Client: My target is a putative transcriptional regulator from Saccharomonospora: METSQLLKGVLDLAVLAVLRHDDGYGYDVVRRLRQAGLDDVGDASVYGTLRRLYKAGLLTTYVVASEEGPHRKYYGLNELGRERLAGSVKTWRGFAATMERLLGENS

My starting design is a 90-residue minibinder: DSEKQEIIQEIIQLIQAYFNFRAEIADDDEDEEEAEEAVEELLSDLAWDFRELLRRLEEAGDSELARQIRRHIRQVFGDEEYFLDLFDAQ

Folding the sequences together gives this model.
Amino acid sequence: METSQLLKGVLDLAVLAVLRHDDGYGYDVVRRLRQAGLDDVGDASVYGTLRRLYKAGLLTTYVVASEEGPHRKYYGLNELGRERLAGSVKTWRGFAATMERLLGENS
Amino acid sequence: DSEKQEIIQEIIQLIQAYFNFRAEIADDDEDEEEAEEAVEELLSDLAWDFRELLRRLEEAGDSELARQIRRHIRQVFGDEEYFLDLFDAQ
């Protein structure tokens, strides 16, 4: 089973977790996910996830302009996003503990 | 020389990211307008990164390589709005 298939159910959590530490622009989030070892996820899925979380009211955005270059949109967690992340971490830890017990049985 | 190789590798990765992104969207059944907005956001992110990488290459004293890479980027991305400033900084 590919890591991307496992991640399909938790990509929202991974993106929120990346943004917990620092705000980031879209490709920055892609890079941080890959550095964490999640390199099977498609870049477009990451951008789509950011847009979905923003539309859900969990993220803020702001534009950073360069003097003579392109503008870049940054995403950050708002209060609701931080609450969603905290709840999702608890849910994940419970799920992971259950899975570890099941996978460790009879081993 | 090691720093130059890292910059070149990163530039190559950014170009590949664009084409992979386009291919991923072409295989998806998503809204055409939303897909185009995602491409535009990606292009803005990449243009910023290209500009920074080219600047680092020029500061390392390799302006000729930076010009060659800028020319290649122009051939690949054509007249994309987000890359106009990059092409004008010759």
């Amino acid at each position: 089973m590919e890591t991307s298939q496992l991640l399909k159910g938790v990509l929202d959590l991974a993106v929120l977790a990346v943004l917990r530490h620092d705000d980031g622009y879209g490709y920055d989030v892609v890079r941080r996910l890959r550095q964490a070892g999640l390199d099977d996820v498609g870049d477009a899925s990451v951008y789509g996830t950011l847009r979905r979380l923003y539309k859900a009211g969990l993220l803020t955005t702001y534009v950073v302009a360069s003097e003579e270059g392109p503008h870049r949109k940054y995403y950050g967690l708002n209060e609701l996003g931080r609450e969603r992340l905290a709840g999702s971490v608890k849910t994940w830890r419970g799920f992971a503990a259950t899975m570890e017990r099941l996978l460790g049985e009879n081993s | 020389d090691s720093e130059k190789q890292e910059i070149i590798q990163e530039i190559i990765q950014l170009i590949q990211a664009y084409f992979n992104f386009r291919a991923e969207i072409a295989d998806d059944d998503e809204d055409e307008e939303e897909a185009e907005e995602a491409v535009e956001e990606l292009l803005s992110d990449l243009a910023w990164d290209f500009r920074e990488l080219l600047r680092r290459l020029e500061e390392a004293g390799d302006s000729e390589l930076a010009r060659q890479i800028r020319r290649h980027i122009r051939q690949v991305f054509g007249d994309e709005e987000y890359f106009l400033d990059l092409f004008d900084a010759q």

How does it sit?

Consultant: The structures and binding outcomes here are all computed, not measured. The binder's first helix lies against target Tyr27 and the stretch around Ala44. Its second crosses target Tyr47 and reaches the loop carrying Pro70. Each mutant is built on the best so far, the working design, and compared with it.

Client: Binder Leu14 rests on target Tyr27. Binder Asp45 touches target Tyr25, Tyr27 and Arg72, hydrogen-bonding to Tyr47 and the Tyr27 backbone. Plainly, does Leu14Ile with Asp45Lys help or harm?

Consultant: It harms predicted binding greatly. No reliable pose emerges. Lysine cannot accept hydrogen bonds as aspartate does, a plausible cause, though Leu14Ile may contribute.

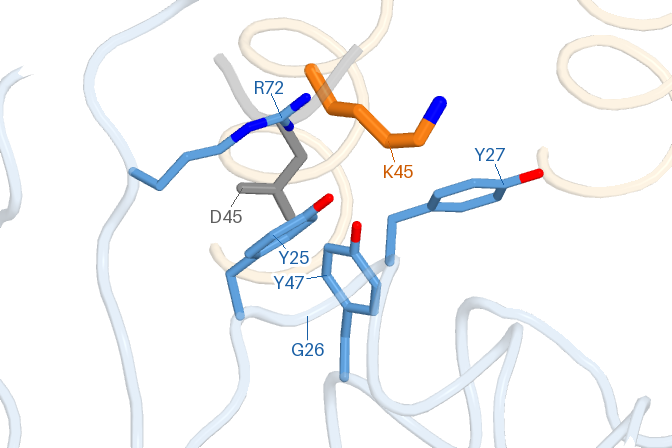
Asp45Lys near target Tyr25, Tyr27 and Tyr47, with the old side chain gray, the new one orange and target residues blue. Each close-up shows one of several predicted models, with close polar atoms joined by dashes; some don't hold up in repeat predictions, and the text doesn't count them.

Client: Binder Trp48 covers target Val64 to Ser66, Pro70 and Arg72. Does Asp45Trp with Trp48Leu weaken the interaction?

Consultant: Yes, the modelled interaction weakens severely, and the binder cannot be placed confidently. Tryptophan may crowd the aspartate's polar site, while leucine offers the loop less surface.

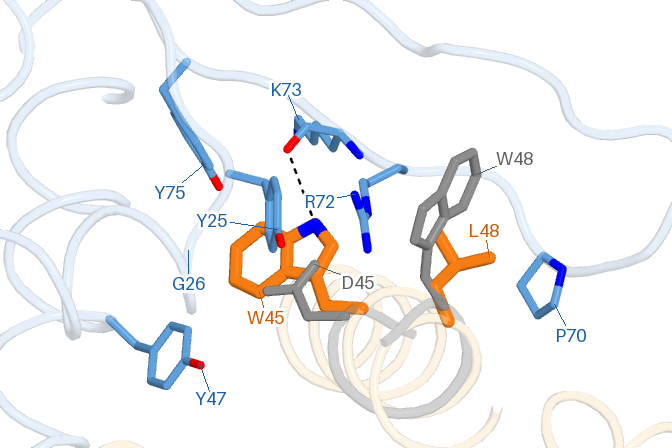
Asp45Trp and Trp48Leu among target Tyr25, Tyr47, Pro70 and Arg72.

Client: Binder Ala38 grazes target Tyr47. Would you keep or drop Ala38Ile with Asp45Met?

Consultant: Drop it; predicted binding suffers badly. The docking becomes uncertain. Methionine lacks the carboxylate, which may matter, but the edits aren't separated.

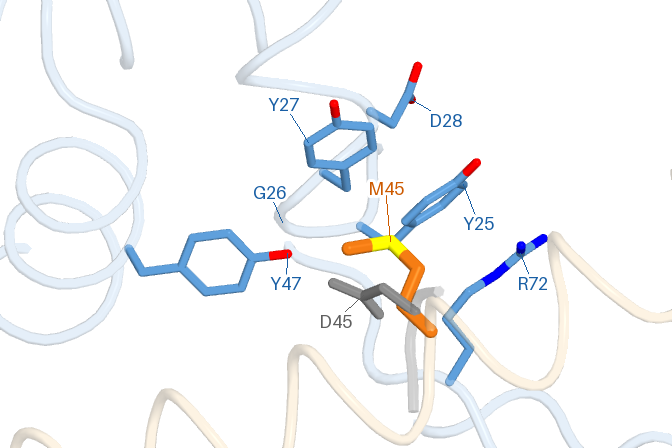
Asp45Met overlaid on the earlier pose, near target Tyr25, Tyr27 and Tyr47.

Client: Binder Leu46 leans on target Tyr27. Which way does affinity move with Asp45Tyr and Leu46Val?

Consultant: Steeply downward, in the prediction. Again no convincing complex forms. A bulky ring may not fit at position 45, and valine shortens its neighbour's reach.

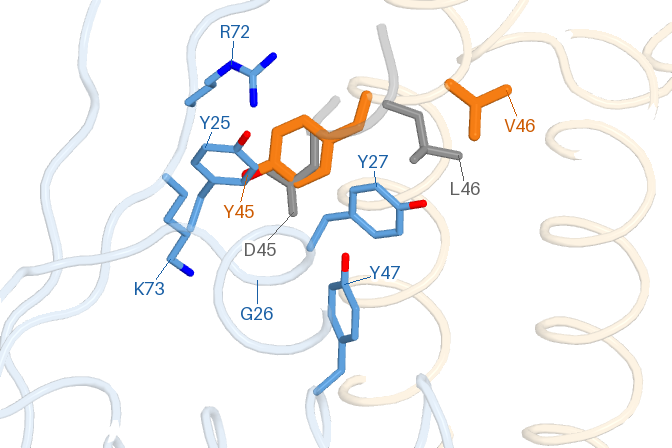
Asp45Tyr and Leu46Val beside target Tyr25, Tyr27 and Tyr47.

Client: Binder Asp85, in the fourth helix, brushes target Glu68 and Gly69. Would Asp85Arg compromise the hold?

Consultant: Unlikely; the hold is predicted to tighten, and this becomes the working design. Arg85 has no steady partner, so the gain looks indirect, perhaps relief of repulsion from target Glu68. Binder Ile25 now meets target Ala44, and binder Arg51 and Leu86 meet target Pro70. Binder Asp45 and Leu46 leave target Arg72 and Tyr27, respectively.

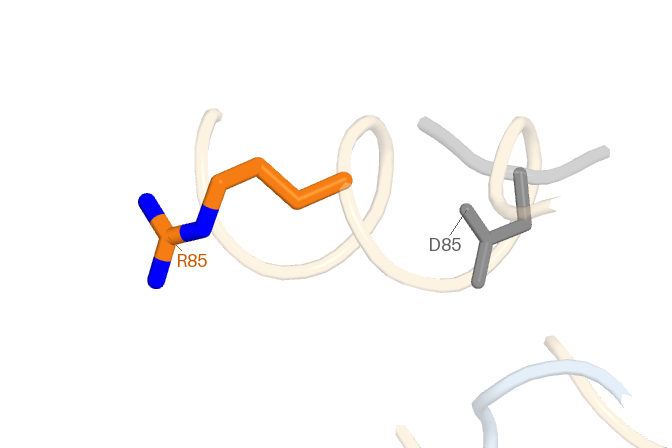
Asp85Arg, with the old binder overlaid on the new pose and no target residue near enough to draw.

Client: Binder Trp48 now touches target His71 too. Sort Trp48Tyr: stronger binder, weaker binder or no change?

Consultant: Weaker, as modelled. Tyrosine keeps target Pro70, His71 and Arg72 but loses Val64 to Ser66. Its smaller ring probably covers too little loop, despite an added hydrogen bond from binder Ser44 to target His71.

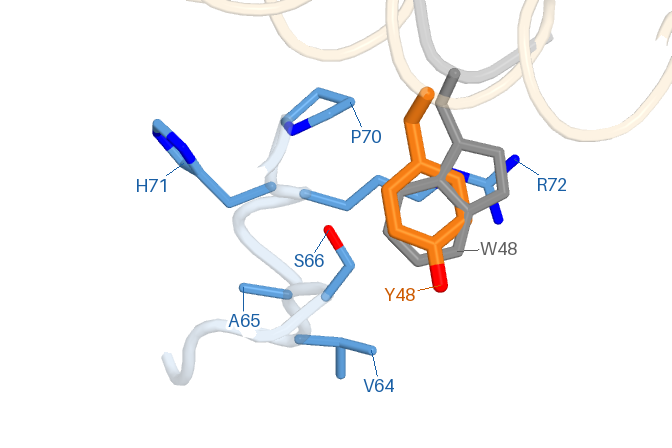
Trp48Tyr beside target Val64 to Ser66 and Pro70 to Arg72.

Client: Binder Glu10 forms a salt bridge with target Arg31, and binder Ala38 hardly reaches target Tyr47 and Arg51. Does Glu10Asp with Ala38Leu help or harm?

Consultant: It helps predicted binding, so both edits join the working design. Asp10 loses the bridge, but Leu38 settles against target Tyr47, Gly48 and Arg51, and binder Ser44 gains a hydrogen bond to target His71. Leucine plausibly fills space beside the glycine, though neither edit appears alone.

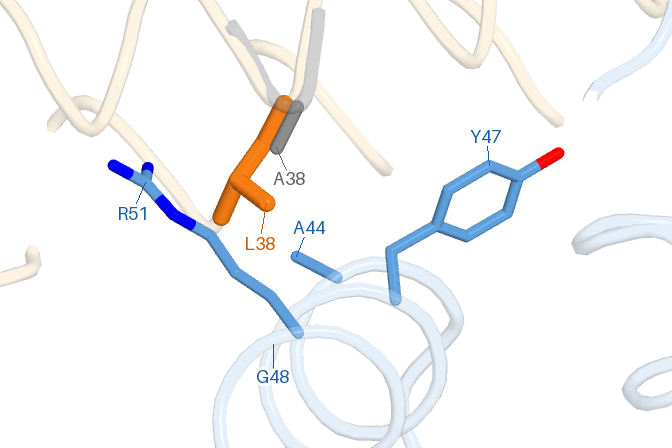
Ala38Leu with target Tyr47, Gly48 and Arg51.

Client: Binder Phe21 lies on target Asp43, Ala44 and Tyr47. Binder Glu41 touches target Tyr47 and hydrogen-bonds to Tyr75. Does Phe21Gln with Glu41Gly weaken the interaction?

Consultant: Yes, drastically in the prediction, leaving no dependable pose. Both edits probably strip packing from target Tyr47, and glycine may loosen the helix.

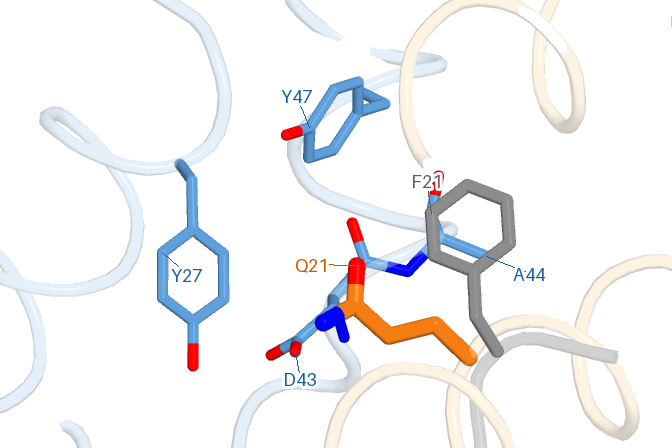
Phe21Gln overlaid on the earlier pose, near target Asp43, Ala44 and Tyr47.

Client: Binder Glu34 now only skims target Arg51 and Lys55. Keep or drop Phe21Leu with Glu34Val?

Consultant: Drop it; computed binding suffers. Val34 touches target Arg51, but Leu21 misses target Tyr47, suggesting the ring's reach matters. Binder Ile25 and Leu38 also lose some packing, and binder Glu24 sits near the like-charged target Asp43.

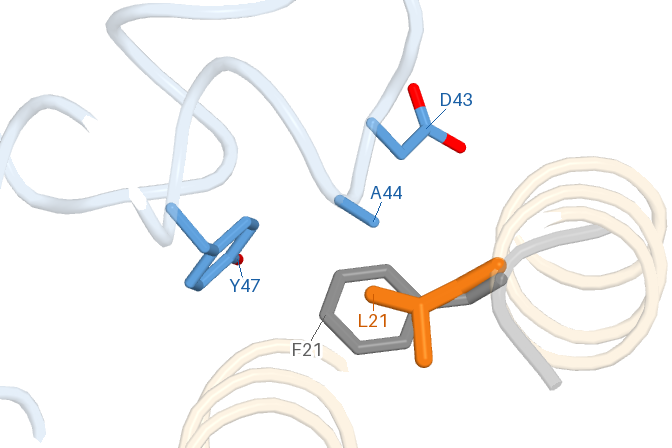
Phe21Leu beside target Asp43, Ala44 and Tyr47.

Client: Binder Leu42 presses on target Tyr47, and binder Ala89, in the tail, grazes target Glu68 and Gly69. Where does affinity go with Leu42Asp and Ala89Asn?

Consultant: Predicted affinity falls sharply. The mutant finds no clear placement. I suspect the cost of burying a charge against the tyrosine ring more than the tail edit.

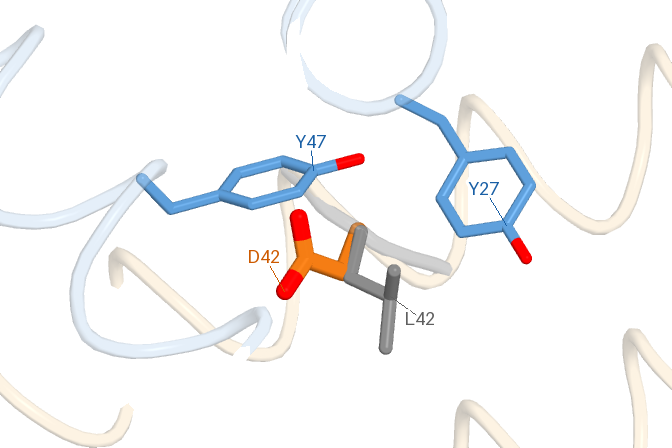
Leu42Asp overlaid on the earlier pose, near target Tyr27 and Tyr47.

Client: Binder Asp49 forms salt bridges with target Arg31 and Arg72, and binder Asp45 retains its hydrogen bonds. Would Asp45Lys with Asp49Glu compromise the hold?

Consultant: Yes, a severe loss is expected. No trustworthy pose remains. Since Glu49 preserves its charge, the reversal at position 45 seems the likelier cause.

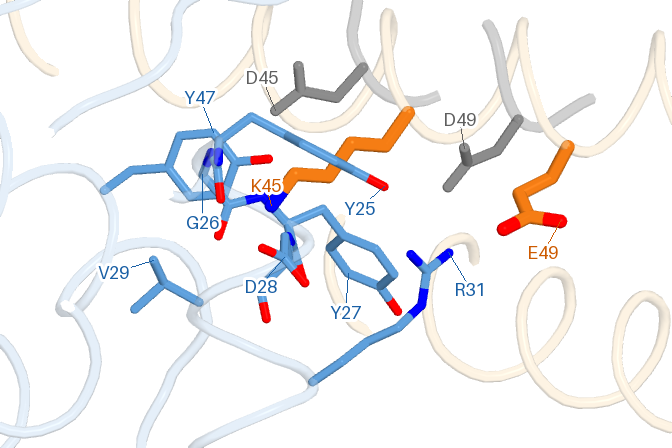
Asp45Lys and Asp49Glu overlaid on the earlier pose, near target Tyr27, Arg31 and Tyr47.

Client: Binder Glu24 hydrogen-bonds to the backbone of target Asp43 and Ala44, while binder Tyr82 brushes target His71. Is Glu24Met with Tyr82Trp stronger, weaker or unchanged?

Consultant: Much weaker, by prediction. Met24 still touches target Gly42 and Ala44 but lacks those bonds, Trp82 has no stable contact, and binder Ser44 loses a bond to target His71. Glutamate probably caps the start of the target helix, which methionine cannot do.

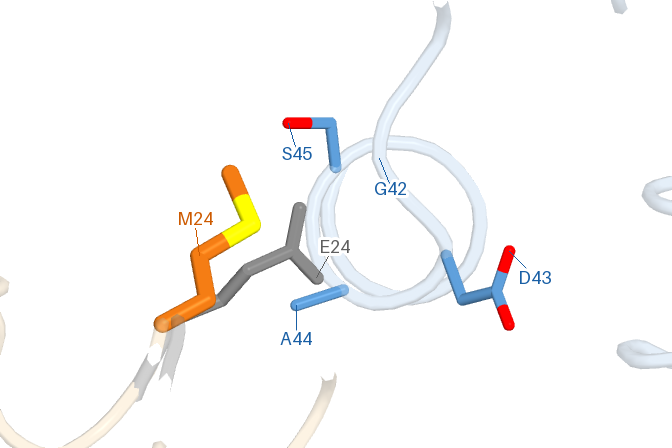
Glu24Met beside target Gly42, Asp43, Ala44 and Ser45.

Client: Binder Glu37 forms a salt bridge with target Arg51, and binder Phe21 still meets target Tyr47. Does Phe21His with Glu37Gln help or harm?

Consultant: It harms modelled binding greatly. His21 keeps the same partners and Gln37 hydrogen-bonds to target Arg51, but binder Ile25 and Leu38 lose target Ala44 and Gly48, respectively. These contacts hardly explain so large a drop; a more polar ring and the lost charge pair might.

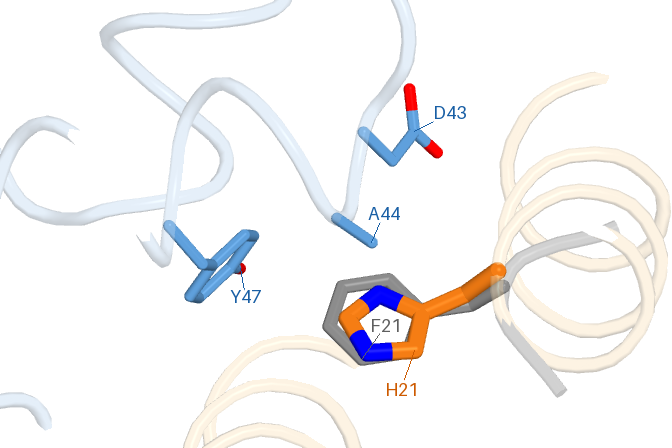
Phe21His beside target Asp43, Ala44 and Tyr47.

Client: Take that same bridge and the binder aspartate bonded to target Tyr27 and Tyr47. Does Glu37Lys with Asp45Asn weaken the interaction?

Consultant: Yes, it is predicted to weaken. Lys37 puts positive charge beside target Arg51, which binder Glu34 now bridges. Asn45 keeps the bond to target Tyr47 but not the Tyr27 backbone, and binder Asp49 loses target Arg31. Asparagine's aspartate-like shape may be why a pose survives.

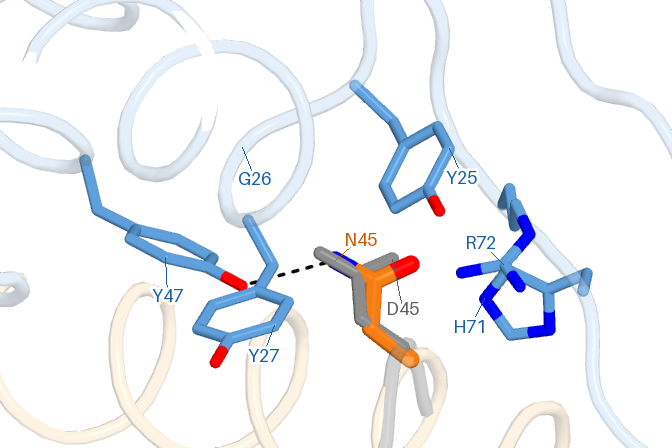
Asp45Asn among target Tyr25, Tyr27 and Tyr47.

Client: Binder Glu41 and Ser44 hydrogen-bond to target Tyr75 and His71, respectively. Would you keep Glu41Ile with Ser44Thr?

Consultant: Drop it; expected binding suffers. Ile41 touches only target Tyr47, Thr44 rests on target Arg72, and those bonds disappear. Binder Ala47 and Trp48 lose loop contacts too, so the polar pair may help position this helix.

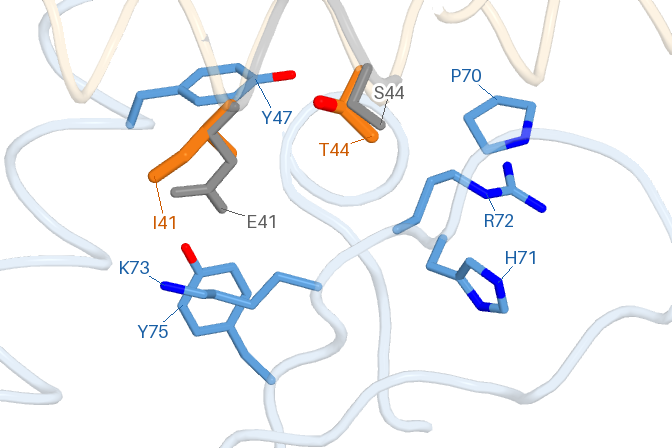
Glu41Ile and Ser44Thr near target Tyr47, His71, Arg72 and Tyr75.

Client: Binder Gln90 skims target Glu68, and binder Asp45 remains among the target's tyrosines. Which way does affinity move with Asp45Ile and Gln90Tyr?

Consultant: Far downward, as computed, with no settled pose. Isolatedly neither edit is assessed, but isoleucine's inability to replace the aspartate's hydrogen bonds is the likelier reason.

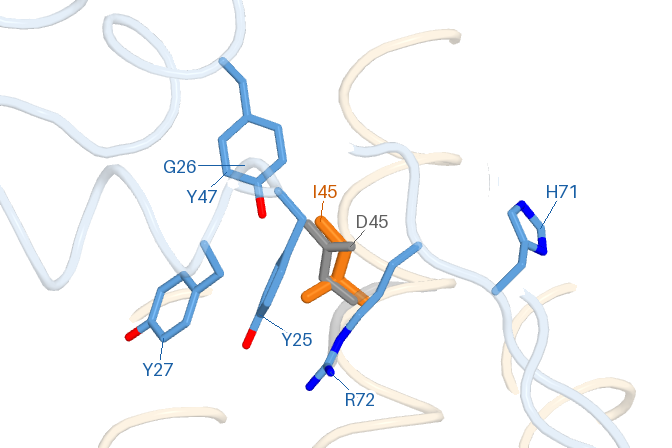
Asp45Ile overlaid on the earlier pose, near target Tyr25, Tyr27 and Tyr47.

Client: Binder Leu42 touches target Tyr47, and binder Asp49 bridges target Arg31 and Arg72. Would Leu42Phe with Asp49Leu compromise the hold?

Consultant: Unlikely; the predicted hold tightens, and both edits enter the working design. Phe42 spans target Tyr27 and Tyr47, while Leu49 lies on target Tyr25 and Tyr27. Together, their nonpolar packing apparently outweighs losing the salt bridges and binder Trp48's contacts with target Val64 and His71.

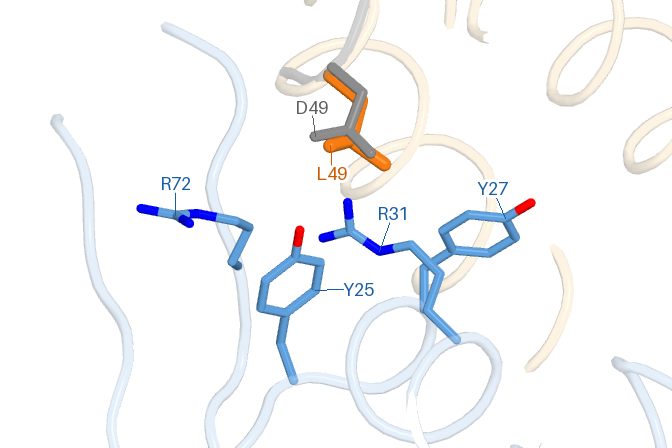
Asp49Leu among target Tyr25, Tyr27, Arg31 and Arg72.

Client: Which design is best overall?

Consultant: The one carrying Glu10Asp, Ala38Leu, Leu42Phe, Asp49Leu and Asp85Arg, predicted to bind far better than the start: DSEKQEIIQDIIQLIQAYFNFRAEIADDDEDEEEAEELVEEFLSDLAWLFRELLRRLEEAGDSELARQIRRHIRQVFGDEEYFLRLFDAQ

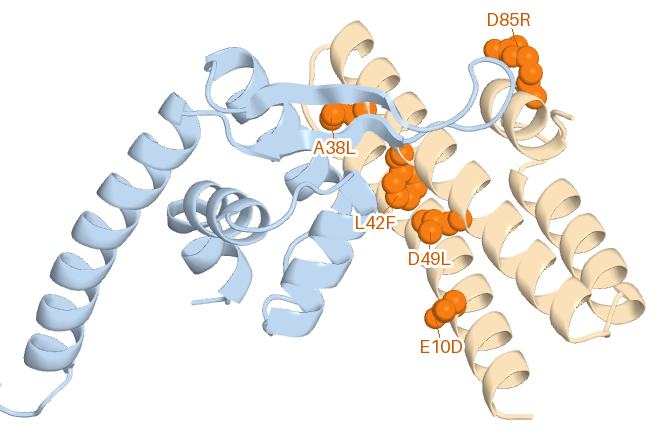
The final complex, with the target pale blue, the binder pale orange and side chains that differ from the start as orange spheres.

Client: What does this target want from a binder?

Consultant: The predictions favor hydrophobic cover for target Tyr25, Tyr27 and Tyr47, supplied by binder Leu14, Phe21, Leu38, Phe42 and Leu49, around a small hydrogen-bond acceptor, Asp45. They also favor binder glutamates at 24, 37 and 41, facing the target's Asp43 and Ala44 backbone, Arg51 and Tyr75, respectively. The target's Pro70 loop suits binder Ser44 and the broad ring of Trp48, with arginine preferred to aspartate nearby at 85.

They argue against bulky, nonpolar or positive side chains at binder position 45, an acid at 42, and smaller or more polar residues at 21, while salt bridges to target Arg31 appear expendable. Most edits come in pairs, so only the preferences at 48 and 85 rest on single changes.